The target is a DUF982 domain-containing protein from the Rhizobium/Agrobacterium group.

Target sequence: MHNVIDVEFKMLWTAPVYLATSSRDGCLIQGPEDAIHFLSRRWPCERSSSYTRATEKCVAAVSHKIPVEASRAAFVIACLDAHLMSGSRSS

Starting nanobody, numbered sequentially along the chain: EVQLVESGGGLVQPGRSLTLSCAASGFKFPIYYMGWYRQAPGKQRELVAAILGSDTYYADSVKGRFTISRDNAKNSIYLQMNSLRPEDTALYYCAAADEYDINHLYWGQGTQVTVSS

Co-folded model of the target and the binder:
Amino acid sequence: MHNVIDVEFKMLWTAPVYLATSSRDGCLIQGPEDAIHFLSRRWPCERSSSYTRATEKCVAAVSHKIPVEASRAAFVIACLDAHLMSGSRSS
Amino acid sequence: EVQLVESGGGLVQPGRSLTLSCAASGFKFPIYYMGWYRQAPGKQRELVAAILGSDTYYADSVKGRFTISRDNAKNSIYLQMNSLRPEDTALYYCAAADEYDINHLYWGQGTQVTVSS
């Protein structure tokens, strides 16, 4: 049985993922819920196998079936594969 | 000093195999992400294979032919490249990143792989 309190709090990764998705400053993805939203509604690329894996892992994390940080790893790979990571902005 | 040192590149005939190695040293943090990228002349650098924790990724163009592996004791990754084709010709780069700052990739110097008959 799911804990209702956990549903009230957004699941967060220890560190967010910062994306360069447009001409703006970029997009900050803070956890698997943000990631699912981005993958489903804002994904600007083809839906490769890395995309599918990321979606599956993020859904599993939200469902408490895998550690939340495992969803971050899959999401990062999908973003790197799609060239969505802002490489040198912070330098 | 952060260093990534690639080795194992060379000139090979189509259908042959090569193993690339990348040794990481000088990192202040546990290396979470390590990956192989490649860049052919006139093309963008592309992700070929990666390891994040226990998760692995392969680009569609290399699935079934390339295998990435990691030796945590040596902070090293390897890319076993089988059934090489002329289109695999590229400068292969090793990259690494911290779990919490994956936007900052550290790069090696690259090792050239040339596949020609």
């Amino acid at each position: 049985m799911h804990n209702v309190i956990d549903v009230e709090f957004k699941m967060l990764w220890t560190a967010p993922v910062y994306l360069a998705t447009s001409s703006r400053d970029g997009c900050l993805i803070q956890g698997p819920e943000d990631a699912i939203h981005f993958l489903s509604r804002r994904w600007p690329c083809e839906r490769s196998s890395s995309y599918t894996r990321a979606t599956e892992k993020c859904v599993a994390a939200v469902s408490h079936k895998i550690p939340v940080e495992a969803s971050r790893a899959a999401f990062v790979i999908a973003c790197l594969d799609a060239h969505l990571m802002s490489g040198s902005r912070s330098s | 000093e952060v260093q990534l040192v690639e080795s194992g590149g060379g000139l090979v005939q189509p259908g042959r195999s090569l193993t690339l190695s990348c040794a990481a040293s000088g990192f202040k943090f546990p290396i979470y992400y390590m990956g192989w990228y490649r860049q052919a002349p006139g093309k963008q650098r592309e992700l070929v294979a990666a390891i994040l924790g226990s998760d692995t990724y392969y680009a569609d163009s290399v699935k079934g032919r390339f295998t990435i592996s990691r030796d945590n004791a040596k902070n090293s990754i390897y890319l076993q490249m089988n059934s090489l084709r002329p289109e695999d010709t590229a400068l292969y780069y090793c990259a690494a990143a911290d779990e919490y700052d994956i936007n900052h990739l550290y790069w090696g110097q690259g090792t050239q792989v040339t596949v020609s008959s």

Every structure here is predicted, and every binding outcome is computed from those structures, not measured.

## Variant 1: T56->I and H104->K

The first variant pairs T56->I in the nanobody's CDR2 loop with H104->K in CDR3, and predicted binding is about the same as for the starting design. T56 only grazes the target's R53, and isoleucine finds no lasting partner. Position 104 has no consistent contact as either histidine or lysine, so both edits seem to fall where little is at stake. The starting design remains the baseline, the best design so far, on which the next variant is built.

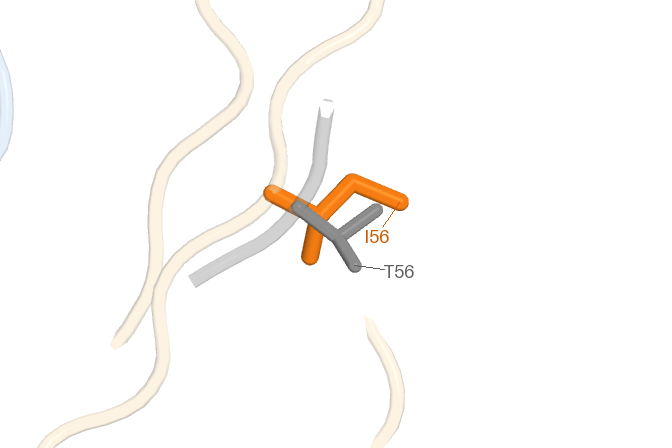
The T56->I edit, with the old side chain in gray and the new in orange; target residues are blue in close-ups, but none is near enough to appear here. The close-ups each come from a single predicted structure, whose polar contacts are dashed; only those that persist from model to model count as bonds in the text.

## Variant 2: T56->I

On its own, T56->I leaves expected affinity essentially unchanged. Isoleucine keeps threonine's branched shape but lacks its hydroxyl, and the faint contact with target R53 again disappears. That contact apparently contributes little in this design, and the edit is not kept.

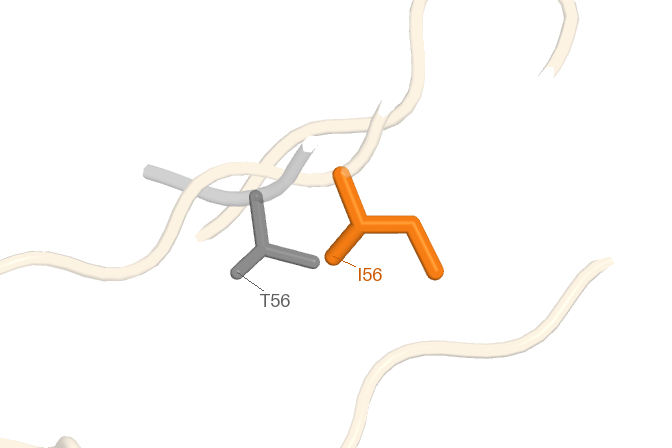
The T56->I edit, with no target residue close enough to be drawn.

## Variant 3: N103->H

The CDR3 edit N103->H is expected to reduce affinity. In the baseline, the asparagine rests against Y18, on a strand of the target. With histidine, the nanobody can no longer be placed reliably, so there are no new contacts to interpret. The larger, rigid ring may fit poorly where a small amide sat. N103 stays.

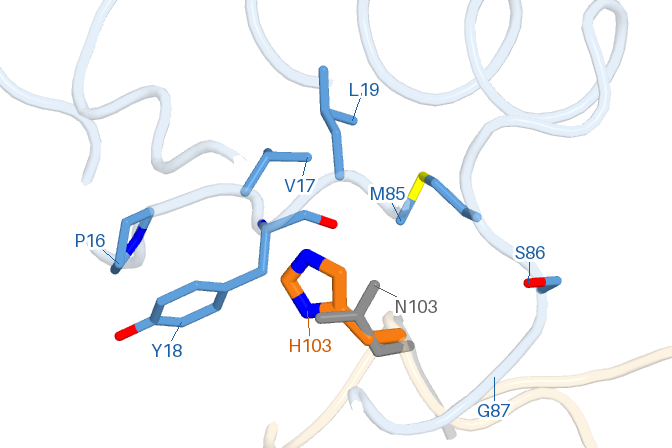
The N103->H edit, with target residues including V17, Y18, L19 and M85.

## Variant 4: I102->L

With I102->L, also in CDR3, predicted binding is stronger. Both side chains lie against the target's V76 and M85, a hydrophobic pair that suits an aliphatic partner, so the contacts alone don't explain the gain. Leucine is the same size as isoleucine but branches one carbon farther from the backbone, which may let it settle more comfortably. This variant becomes the baseline.

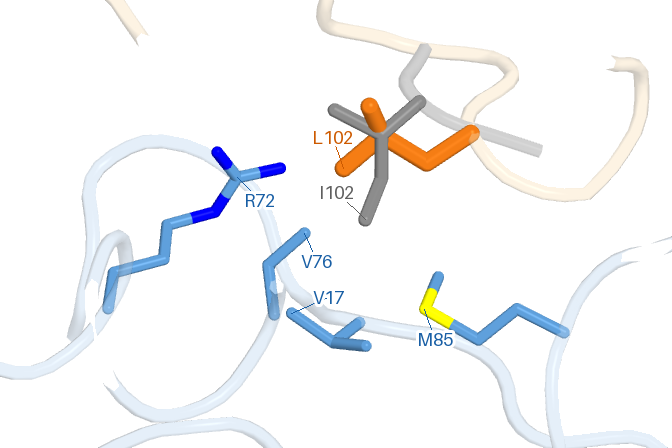
The I102->L edit among target residues V17, R72, V76 and M85.

## Variant 5: Y57->W

In CDR2, Y57->W makes no appreciable difference to predicted binding. Tyrosine lies across the target's helical residues S50, R53 and I77, and tryptophan covers the same ones. Elsewhere, the binder's N103 loses touch with target M85. This surface seems to accept either aromatic ring without rewarding the larger one, and the baseline keeps Y57.

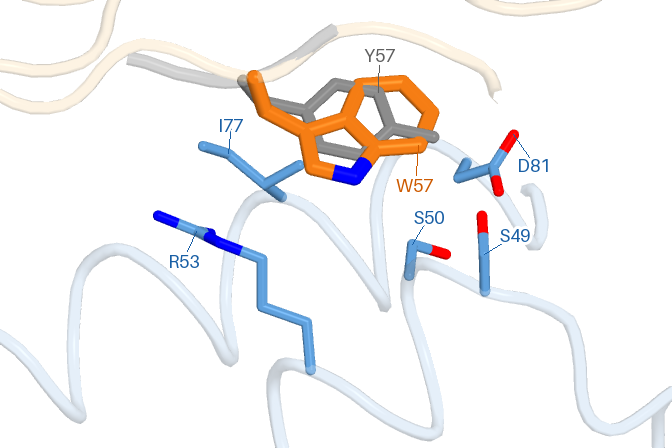
The Y57->W edit beside target residues S49, S50, R53, I77 and D81.

## Variant 6: Y57->N and L102->F

Combining Y57->N with L102->F makes predicted binding much weaker. The baseline has Y57 against target S50, R53 and I77, and L102 against target V76 and M85; the variant yields no trustworthy arrangement of the complex. Asparagine removes a broad aromatic face, while phenylalanine adds a rigid ring where leucine fitted. Either could be harmful, and their effects can't be separated here. Neither is carried forward.

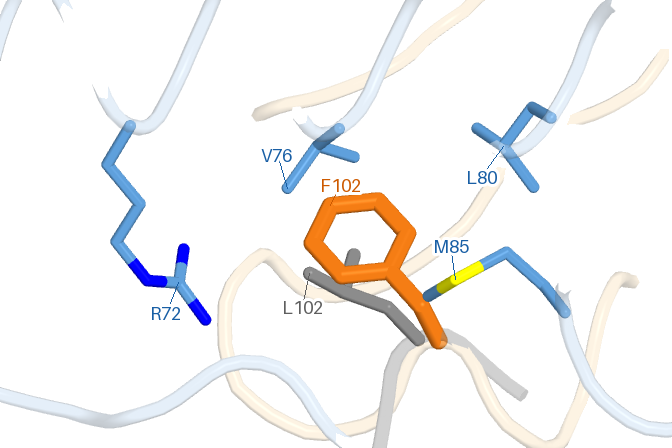
The L102->F edit with target residues R72, V76, L80 and M85.

## Variant 7: L102->T

A large drop in expected affinity follows L102->T. Where leucine nestled against the target's V76 and M85, the threonine variant has no dependable binding geometry. Threonine is shorter and partly polar, so it probably covers this greasy patch poorly. It also branches next to the backbone, like the less favored isoleucine. The baseline retains leucine.

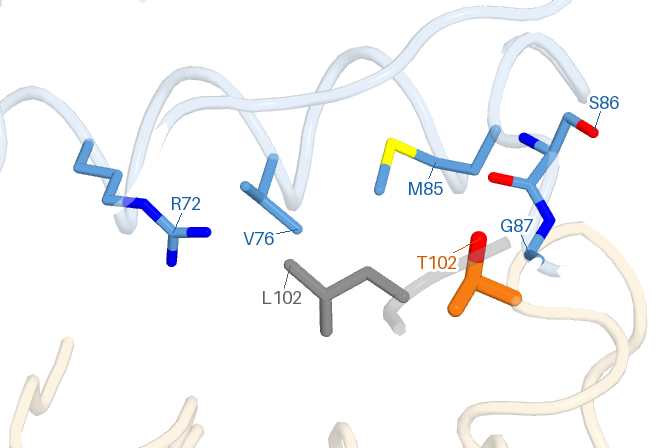
The L102->T edit near target residues R72, V76, M85, S86 and G87.

## Variant 8: L52->F

The CDR2 edit L52->F is expected to reduce affinity sharply. Leucine sits on A73, V76 and I77, which form a hydrophobic face of a target helix. With phenylalanine, the nanobody's position becomes uncertain. A plausible reading is that this spot is already snug, and a larger, flat ring cannot fit even though it is also nonpolar. L52 is kept.

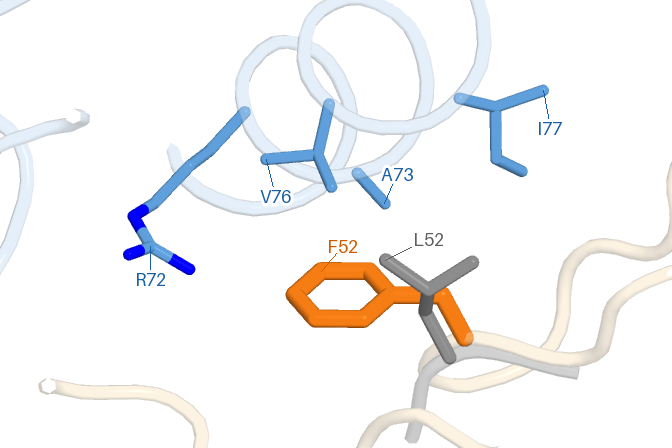
The L52->F edit facing target residues R72, A73, V76 and I77.

## Variant 9: D55->L

Predicted binding is weaker with D55->L in CDR2. The aspartate touches the target's A73, which might seem a good partner for leucine, yet the edited complex is too uncertain to read. The target's positively charged R53 and K57 lie in the same region, so giving up a negative charge may cost more than a hydrophobic contact repays. The edit is dropped.

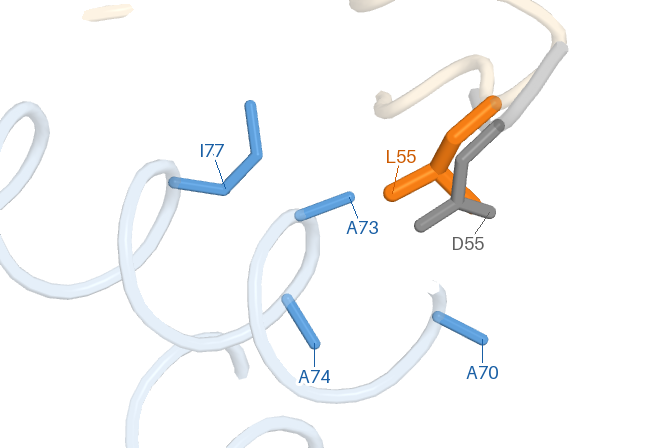
The D55->L edit alongside target residues A70, A73, A74 and I77.

## Variant 10: E99->Y

The CDR3 edit E99->Y is expected to enhance affinity greatly. Glutamate only brushes the target's R72 in the baseline, and in the starting model it sits near the like-charged target E69. Tyrosine lies against target T14, A15 and R72 and forms a hydrogen bond to E69, with a backbone hydrogen bond to R72 as well.

The likely benefit is that a neutral ring removes charge repulsion while bridging a target loop and helix. The binder's L105 loses its contact with target L80, apparently an affordable price. The new baseline carries Y99 and L102.

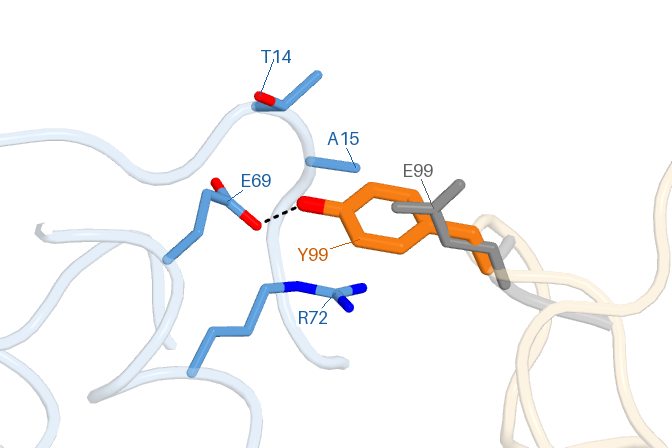
The E99->Y edit with target residues T14, A15, E69 and R72.

## Variant 11: D55->E and A97->L

When D55->E in CDR2 is joined by A97->L in CDR3, predicted binding is stronger. Aspartate 55 rested on target A73. Glutamate, one carbon longer, forms salt bridges with the target's R53 and K57 and lies along K57, A70 and A73. At position 97, alanine had no regular partner, whereas leucine reaches target L80.

The surroundings adjust too. The binder's Y33 leaves target L80 for V76 and hydrogen-bonds to R72, its framework L47 meets target D81, and its N103 loses a hydrogen bond to the backbone of target Y18. Both edits look useful, but this variant alone cannot divide the credit. Both enter the baseline.

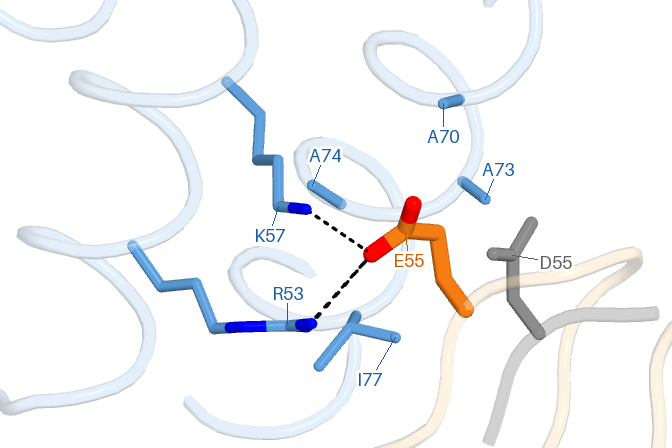
The D55->E edit, with target residues including R53, K57, A70 and A73.

## Variant 12: E55->M and Y99->E

Together, E55->M and Y99->E are expected to cut affinity substantially. No reliable complex emerges, so any explanation rests on what is removed. Methionine cannot reproduce the salt bridges from E55 to target R53 and K57. Glutamate at 99 gives up the ring that covered target T14, A15, E69 and R72, and may restore repulsion with E69. Either or both could be responsible, and the baseline is unchanged.

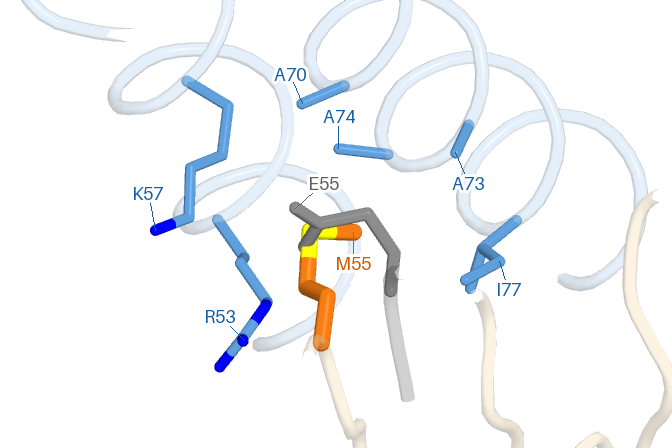
The E55->M edit, shown with nearby target residues such as R53, K57, A70 and A73.

## Variant 13: E55->D

Restoring aspartate with E55->D, while L97 stays in place, makes predicted binding far weaker. The salt bridges to target R53 and K57 vanish, leaving only glancing contact with R53 and A70. Since the charge is the same, reach appears to be what matters. This variant isolates position 55 and shows that glutamate makes its own contribution in the baseline, where it remains.

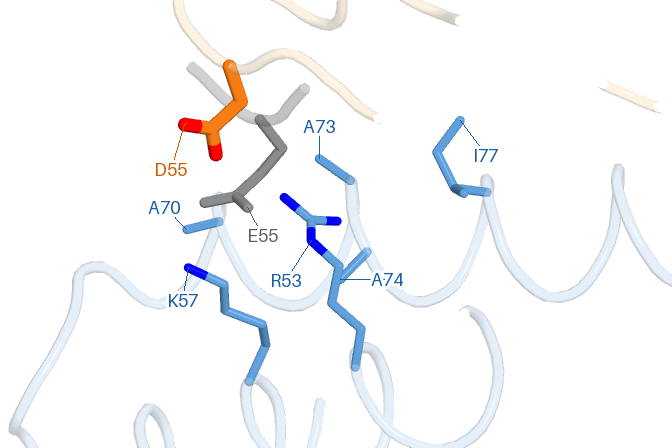
The E55->D edit with target residues R53, K57, A70, A73, A74 and I77.

## Variant 14: A50->W

Expected affinity falls steeply with A50->W in CDR2. Alanine just skims the target's I77, while tryptophan presses against L80. Meanwhile the binder's Y57 gains contact with target R53 but loses its hydrogen bond to D81. The bulky ring may disturb its neighbors in a region that the binder's L97 already serves, so a new contact need not mean a better interface. A50 stays.

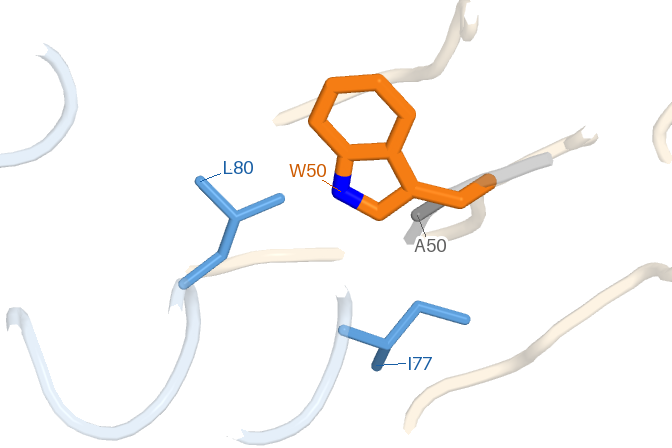
The A50->W edit next to target residues I77 and L80.

## Variant 15: L97->T

The edit L97->T leaves predicted binding much weaker. Leucine reached the target's L80, but threonine holds no stable contact. The binder's Y33 returns to L80, giving up target V76 and its hydrogen bond to R72, while the binder's N103 regains its bond to the backbone of target Y18.

This undoes much of the rearrangement seen in variant 11. It suggests that leucine both covers L80 and frees Y33 for a more useful position. The baseline keeps L97.

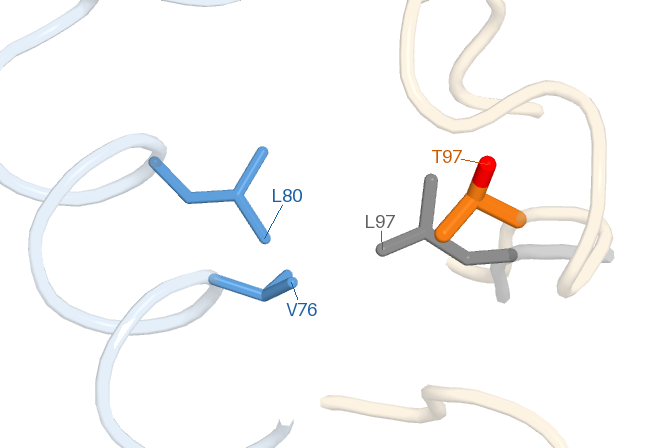
The L97->T edit beside target residues V76 and L80.

## Variant 16: T56->I and Y99->E

Pairing T56->I with Y99->E is expected to reduce affinity by a wide margin. Position 56 goes from a backbone hydrogen bond with target R53 to a faint touch. Position 99 loses its hold on target T14, A15, E69 and R72, and the whole nanobody shifts. Its Y33 trades target R72 and V76 for L80, and its Q44 leaves target H83. New contacts from binder E55 to target A74 and from binder Y57 to target S49 evidently don't compensate.

Losing tyrosine is the likelier cause, given variant 10. However, T56->I was neutral only in an earlier baseline and could contribute here. Neither edit is kept.

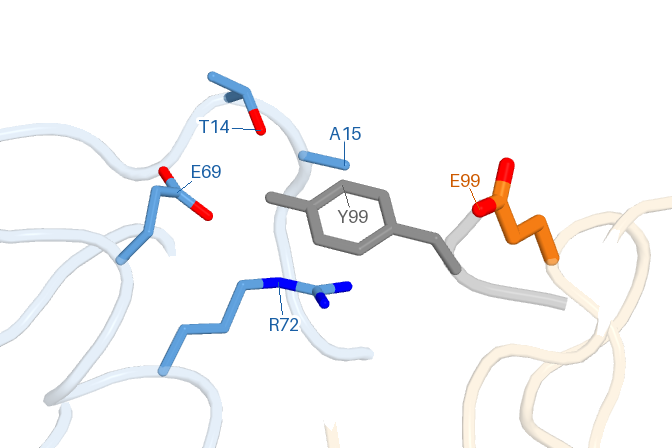
The Y99->E edit among target residues T14, A15, E69 and R72.

## Variant 17: E55->W

With E55->W, predicted binding is far weaker. Tryptophan still lies on the target's A70 and A73 but cannot form salt bridges with R53 and K57. The binder's Y57 also loses its hydrogen bond to target D81. Nonpolar bulk seems a poor substitute for a well-placed negative charge, and E55 stays.

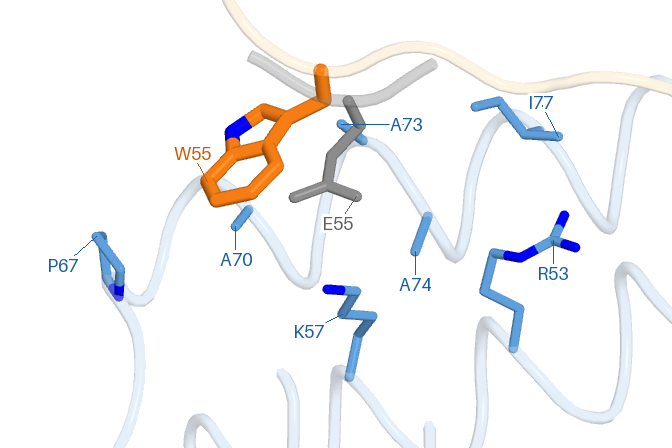
The E55->W edit, with target residues including R53, K57, P67, A70 and A73.

## The resulting design

The best design overall is variant 11, which carries D55->E, A97->L, E99->Y and I102->L. Its predicted binding is much stronger than that of the starting nanobody, and its interface is modelled with confidence.

Final sequence: EVQLVESGGGLVQPGRSLTLSCAASGFKFPIYYMGWYRQAPGKQRELVAAILGSETYYADSVKGRFTISRDNAKNSIYLQMNSLRPEDTALYYCAALDYYDLNHLYWGQGTQVTVSS

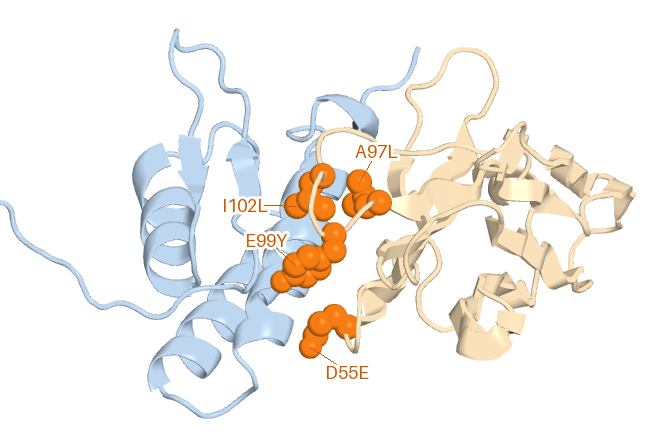
The whole final complex, with the target in pale blue, the binder in pale orange and the side chains that differ from the start as orange spheres.

## What this target wants from a binder

The predictions favor medium-sized aliphatic side chains at the hydrophobic center of the site. The binder's L52 covers target A73, V76 and I77, its L97 covers L80, and its L102 sits against V17 and M85 in the final model. The binder's Y33 supports them by touching target V76 and hydrogen-bonding to R72.

Around that center, the models favor a good match of charge and reach. Binder position 55 does best with glutamate, an acid long enough to meet target R53 and K57. Position 99 does best with tyrosine, which spans target T14, A15 and R72 and hydrogen-bonds to E69. Position 57 accepts tyrosine or tryptophan over target S50 and I77.

The predictions argue against large rings at binder positions 50 and 52, threonine at 97 or 102, and histidine at 103. They also disfavor a shorter or hydrophobic side chain at 55, and glutamate at 99, where it would face the target's own E69.